# Reading a nanobody interface with Immunity protein 7

The target is bacterial Immunity protein 7: MIEVNGWAVIRESYKEEDDDNELLNSIVKQIESKLNELDYRNEFYSLKCLNGTYHLSIMVNHNHRTVTEHVIDFFKWIAQISKGSYGIMYVQDDEDIERGNEDKFKVWSMKKGKVVELNDIYLSPLNPEIEE

The starting nanobody, numbered sequentially along its chain: QVQLQESGGGLVQTGGSLRLSCKASGRTLSRYVMAWSRQAPGKQREFVASIFPLTGSTYYSGSVKGRFTVSRDNAKETVYLQMNDLKPEDSAVYYCAALRPTGDYYYPEDYDYWGRGTQVTVSS

This is the structural model for those sequences.
Amino acid sequence: MIEVNGWAVIRESYKEEDDDNELLNSIVKQIESKLNELDYRNEFYSLKCLNGTYHLSIMVNHNHRTVTEHVIDFFKWIAQISKGSYGIMYVQDDEDIERGNEDKFKVWSMKKGKVVELNDIYLSPLNPEIEE
Amino acid sequence: QVQLQESGGGLVQTGGSLRLSCKASGRTLSRYVMAWSRQAPGKQREFVASIFPLTGSTYYSGSVKGRFTVSRDNAKETVYLQMNDLKPEDSAVYYCAALRPTGDYYYPEDYDYWGRGTQVTVSS
């Protein structure tokens, strides 16, 4: 079972002096178009405008590992087209035995046009240690 | 309708290298997960490598990780499989395939399109 929970704030630039509403609108339209192509049943993603700020939510519960890989590809793509966006995505795959991740979260951090994979130090391990 | 055409198969010695190509029709590489699968005589098709459409992220089976590299050229609509340090157990028909992101590339029935395959034979 795969669980993904994440979010991003969509921004065209990470520097306030470089704000560009036309660029932001173009980025949002690209995201909306891609969401229609990839998530036409509204299962994984939600893009909302709240108080003039665009928020992407990611929520996945699925049996197939390749769904996770697609979601990571999408998260990385968001970072590439919107350099100001920032966010975080927590992924748990209880069947990822090959990488030793069956009992912990992996984290993808989005900042300044990049997505970096990190080990979770806040919620992992999911099962308490038996010894203590 | 997606058409896929593999090339570059052949005979190679153990320890050698080979590069496979897969030419796709239309605007396929930007829309589909592209994958390489292989099938040896008497065995089931098995996943080898995949490349994802939005950023080109790649994934590999354990048996080929570190030896094979999948890459792409979107302008040419071509996916490549660079195979290094080849072993006799790598001998198989290699298939290029495409699937939508809702499919699982570990399951052959989830692929939307298959190429005709190209034979790779690794001699001792």

Every structure and binding outcome here is computed by a prediction model, and none is measured.

## CDR2 and the target's helices

Before S57R goes on an order sheet, tell me: does it hurt binding? Yes, predicted binding suffers badly. Ser57, in the binder's CDR2, only grazes the target's Asp73 and Lys76, and with arginine the model finds no reliable placement for the nanobody. Arginine could in principle pair with the aspartate, but its bulk, or its positive charge beside the lysine, may outweigh that. The starting design remains the current lead.

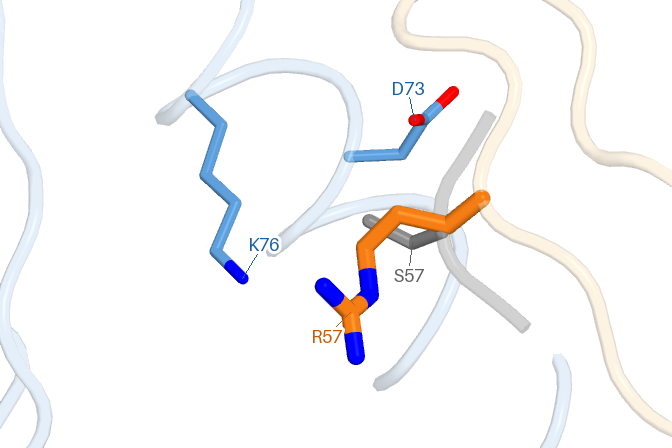
S57R beside Asp73 and Lys76, with the old side chain in gray, the new one in orange and the target's residues in blue. Here and below, any dashes link polar atoms that lie close in one sampled model; a bond that most other predictions lack is treated as absent in the text.

Could L54V cost the binder some of its grip? Yes, the modelled grip loosens greatly. Leu54 of CDR2 nestles against the target's Lys34, Asp73, Phe74 and Trp77, with a backbone hydrogen bond to Asp73. The valine variant has no convincing bound structure. Valine is also hydrophobic, but it is shorter and branches next to the backbone, so it probably cannot fill the same space.

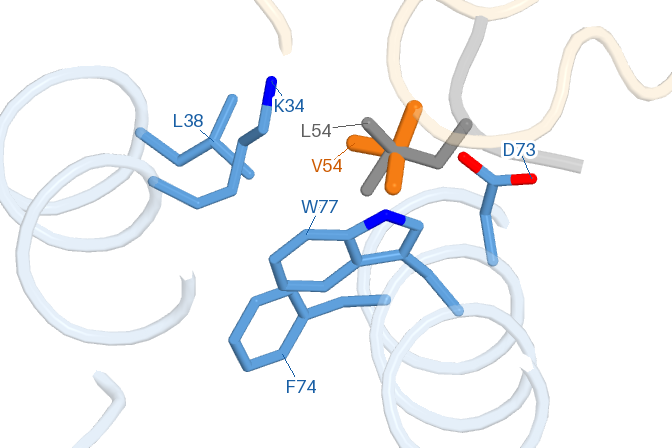
L54V among the target's Lys34, Leu38, Asp73, Phe74 and Trp77.

Is binding diminished in the L54Y+D104E variant? Yes, it is predicted to be severely diminished. Besides replacing Leu54, this variant lengthens Asp104 of CDR3, which lies against the target's His64 and hydrogen bonds to it. The new complex is too uncertain to read. Tyrosine may be too large, or glutamate may misplace the acid group, and we cannot divide the blame.

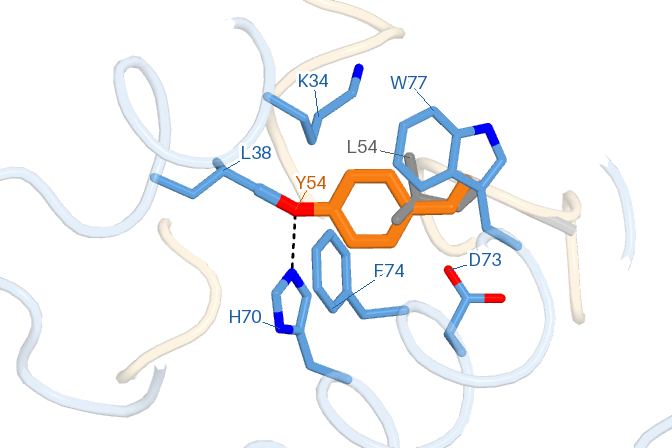
L54Y with the target's Lys34, Leu38, His70, Asp73, Phe74 and Trp77.

May I ask whether Y59N is bad news for binding? It is neither good nor bad in the prediction. Tyr59 of CDR2 rests against the target's Glu69, whereas asparagine hydrogen bonds to it. Elsewhere, binder Ser30 gains a backbone hydrogen bond to target Lys34 and binder Thr55 settles against target Asp73, while binder Tyr107 leaves target His64. Gains and losses seem to cancel, and the substitution is not kept.

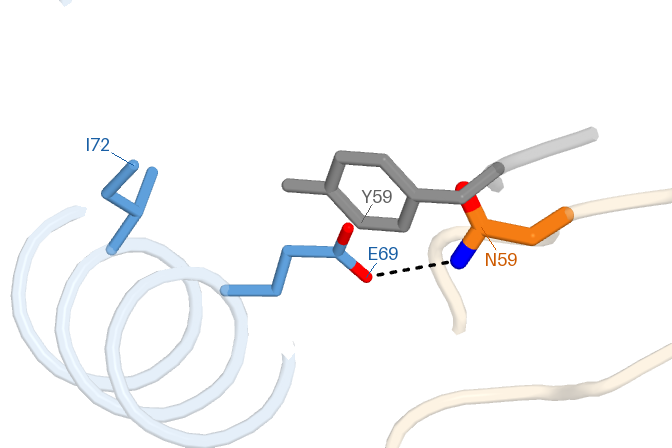
Y59N next to the target's Glu69 and Ile72.

## CDR3 and the patch around the target's Trp77

Does the Y105W variant gain or lose affinity? It loses predicted affinity. Tyr105 of CDR3 leans on the target's Thr66 and Glu69 and hydrogen bonds to that glutamate. With tryptophan, no dependable arrangement emerges. The larger ring system lacks tyrosine's hydroxyl, so it plausibly cannot offer the same mix of fit and hydrogen bonding.

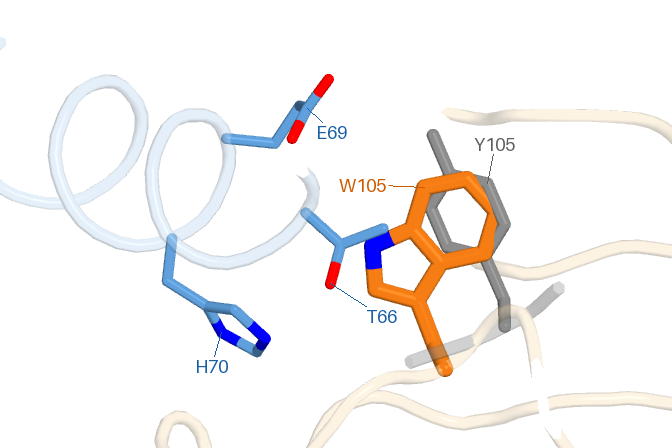
Y105W near the target's Thr66, Glu69 and His70.

Does L54K raise, lower or preserve binding? It lowers computed binding sharply. The model cannot settle on a complex, so we must reason from leucine's old surroundings. Lysine would bring a positive charge against the target's Phe74 and Trp77 and close to its Lys34, likely a poor exchange for a snug nonpolar contact.

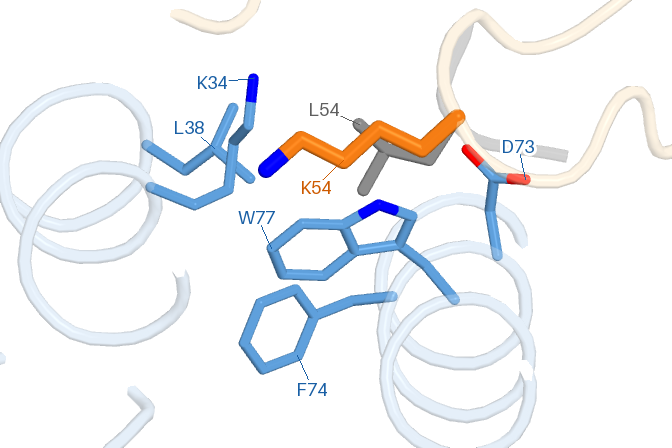
L54K, overlaid on the earlier design's pose, with the target's Lys34, Leu38, Asp73, Phe74 and Trp77.

Before anyone orders L54Q, does it hurt binding? Yes, binding is expected to suffer heavily, and again there is no trustworthy structure. Glutamine is uncharged and fairly close to leucine in size, so charge alone cannot explain the losses here. Taken with valine and lysine, it suggests that the patch around the target's Phe74 and Trp77 needs both leucine's shape and its hydrophobicity.

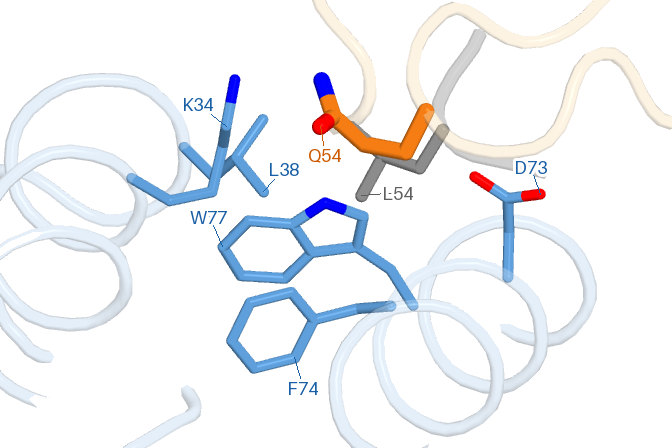
L54Q facing the target's Lys34, Leu38, Asp73, Phe74 and Trp77.

Could D104S+P108D weaken the binder's grip? Yes, the predicted grip loosens. Both substitutions lie in CDR3, where Asp104 engages the target's His64 and Pro108 has no lasting contact with the target. The variant's binding position is unresolved. Serine may lose the histidine contact, or removing proline may slacken the loop, but the pair does not tell us which.

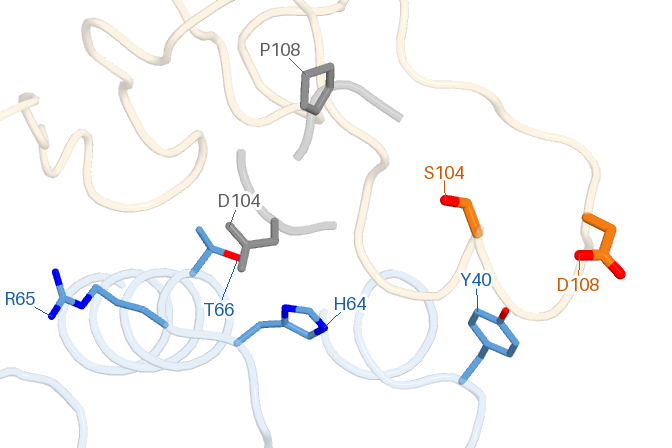
D104S+P108D, overlaid on the earlier design's pose, with the target's Tyr40, His64, Arg65 and Thr66.

Is binding diminished in the P101S variant? No, the model finds it enhanced. Pro101 of CDR3 touches the target's Leu38 and His70. Serine keeps only His70, and binder Tyr107 also loses its contact with target His64, so the contacts do not explain the gain. Perhaps the loop sits more comfortably without proline's rigid ring. P101S is carried forward as the current lead.

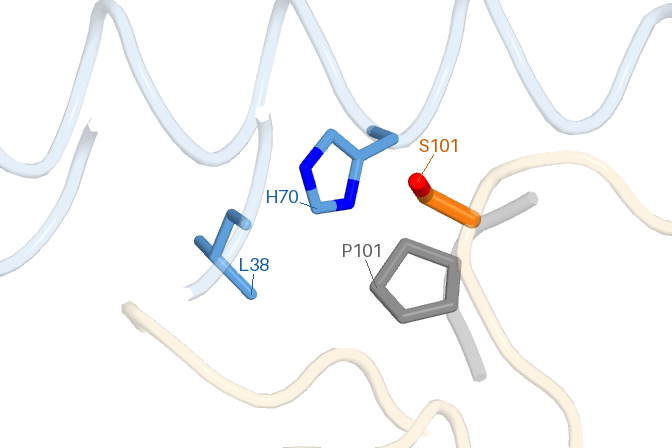
P101S beside the target's Leu38 and His70.

## Both loops along the target's Glu69 and Asp73

Would you say F52L is bad news for binding? Yes, it is bad news for this variant's predicted binding. Phe52 of CDR2 spans the target's Glu69, His70 and Asp73. The smaller leucine holds on to the acidic residues but loses His70, while binder Tyr106 picks up target Thr66. In this setting, the new contact apparently fails to make up for the lost one, and the current lead keeps Phe52.

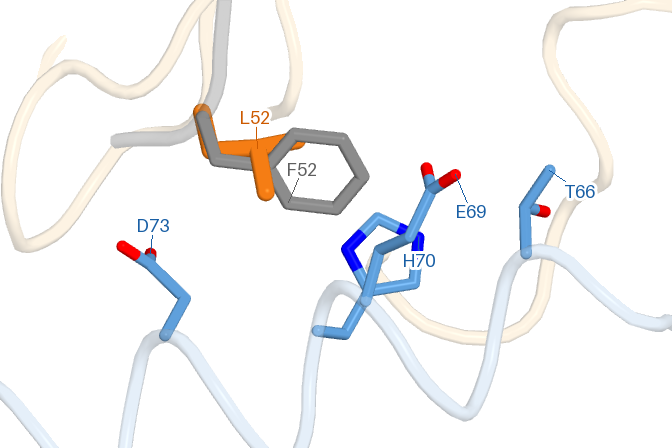
F52L with the target's Thr66, Glu69, His70 and Asp73.

Tell me, does the T55A variant gain or lose affinity? It gains affinity in the model. Thr55 of CDR2 hydrogen bonds to the target's Asp73 through both backbone and side chain, and touches its Lys76 and Trp77. Alanine gives up the side-chain bond, keeps the rest and fits against Asp73.

Now look at its neighbours. Binder Gly56 and Ser57 gain backbone hydrogen bonds to Asp73, and the Ser57 side chain bonds to it too, although binder Asp104 slips off target His64. A smaller residue probably lets the loop close around the aspartate. The current lead becomes T55A+P101S.

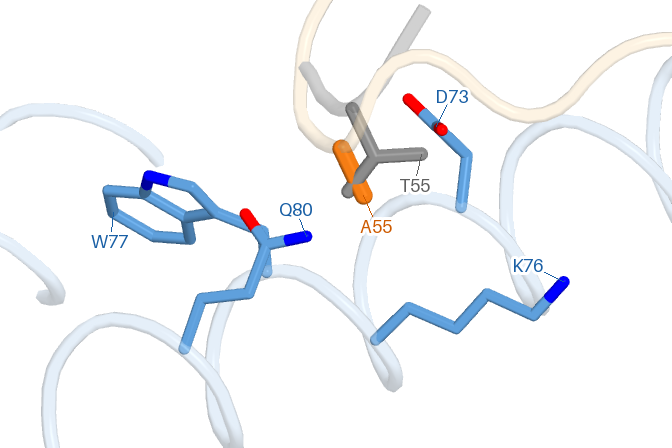
T55A among the target's Asp73, Lys76, Trp77 and Gln80.

Does D104Y raise, lower or preserve binding? It lowers predicted binding. In the current lead, Asp104 of CDR3 merely brushes the target's Arg65 and Thr66. Tyrosine lies against Arg65, and binder Tyr105 gains a backbone hydrogen bond to Thr66, but binder Thr102 parts from target Tyr40. The ring may win local contact by displacing the rest of the loop. Asp104 stays.

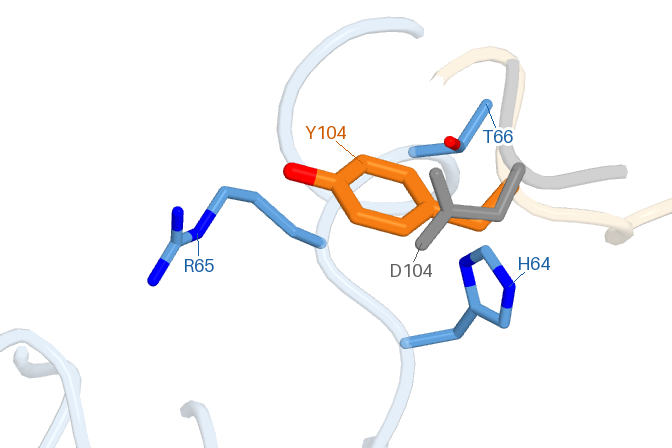
D104Y near the target's His64, Arg65 and Thr66.

Suppose F52L+Y107R is next on the order sheet: does it hurt binding? No, it is predicted to help. This time binder Leu52 reaches the target's Glu69, His70 and Asp73, just as phenylalanine does. Position 107 of CDR3 makes no persistent contact as either tyrosine or arginine. Its neighbour Tyr106, however, now presses on the target's Thr66 and Glu69 and hydrogen bonds to Glu69, while binder Tyr105 stops packing against that glutamate.

Arg107 may act indirectly by reshaping CDR3. But the earlier F52L variant also lacks T55A, so nothing isolates the cause. Both substitutions join the current lead.

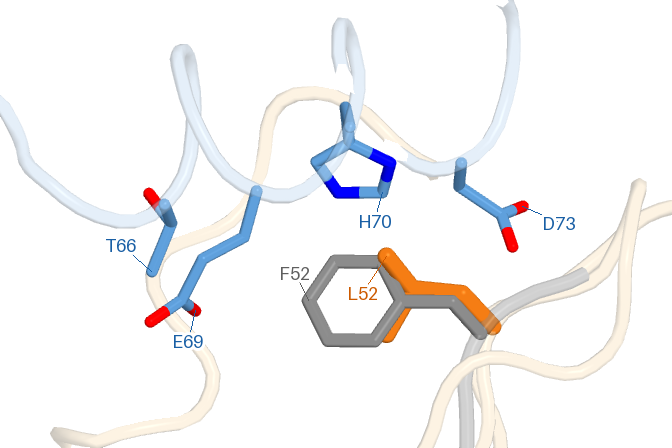
F52L, from the F52L+Y107R variant, with the target's Thr66, Glu69, His70 and Asp73.

Could Y59R cost the binder some grip? Yes, the computed grip loosens a great deal. Like Tyr59, the arginine in CDR2 lies against the target's Glu69, and it even adds a salt bridge. It also brings its positive charge close to the target's Arg65. Since neutral asparagine is tolerated here in the starting design, repulsion is a likelier cause than loss of the ring. Tyr59 stays.

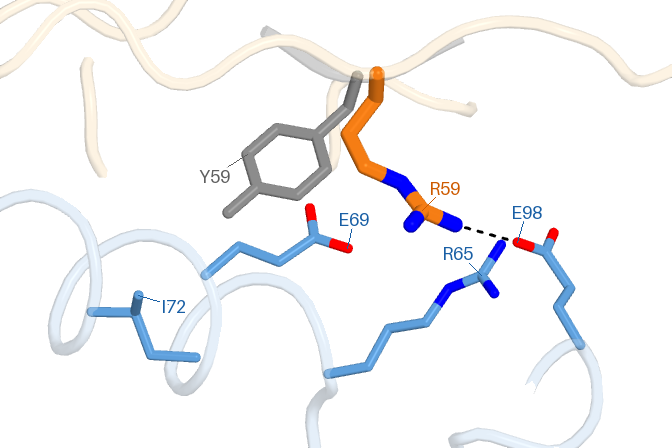
Y59R with the target's Arg65, Glu69, Ile72 and Glu98.

Is binding diminished in the G56D+Y106I variant? Yes, greatly, according to the prediction. In CDR2, Gly56 has a backbone hydrogen bond to the target's Asp73, which the new aspartate only skims. In CDR3, Tyr106 covers the target's Arg65, Thr66 and Glu69 and hydrogen bonds to Glu69, whereas isoleucine retains only Thr66. An acid beside an acid, the loss of glycine's flexibility and the missing tyrosine could each contribute. Neither substitution is kept.

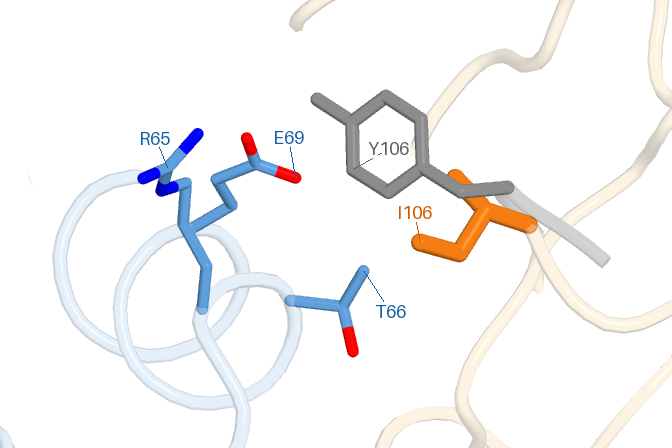
Y106I beside the target's Arg65, Thr66 and Glu69.

## The interface as a whole

The best design overall carries F52L+T55A+P101S+Y107R. It is predicted to bind far better than the starting nanobody, and its interface is modelled with confidence.

Its sequence is: QVQLQESGGGLVQTGGSLRLSCKASGRTLSRYVMAWSRQAPGKQREFVASILPLAGSTYYSGSVKGRFTVSRDNAKETVYLQMNDLKPEDSAVYYCAALRSTGDYYRPEDYDYWGRGTQVTVSS

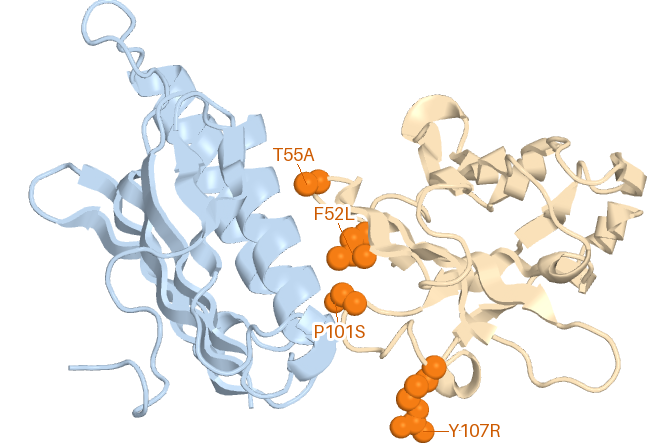
The whole final complex, with the target in pale blue, the binder in pale orange and the side chains that differ from the start as orange spheres.

So what does this target want from a binder? In CDR2, the predictions favor leucine at 54, against the target's Lys34, Phe74 and Trp77. They favor small residues right after it, with Ala55, Gly56 and Ser57 gathering hydrogen bonds around the target's Asp73. Binder position 52 does best with a hydrophobic side chain that keeps contact with target His70, and position 59 with a neutral one beside target Glu69.

In CDR3, they favor serine over proline at 101, next to the target's His70, and tyrosines at 105 and 106, which both rest on the target's Thr66 and hydrogen bond to its Glu69. Aspartate remains the best-supported choice at binder position 104, and Arg107 has support only in combination.

The predictions argue against a shorter, polar or charged residue at binder position 54, arginine at 57 or 59, tyrosine at 104 and tryptophan at 105. The target's Glu69 and Asp73 have basic neighbours in Arg65 and Lys76, and the models favor meeting these acids with neutral hydrogen bond donors over adding a positive charge.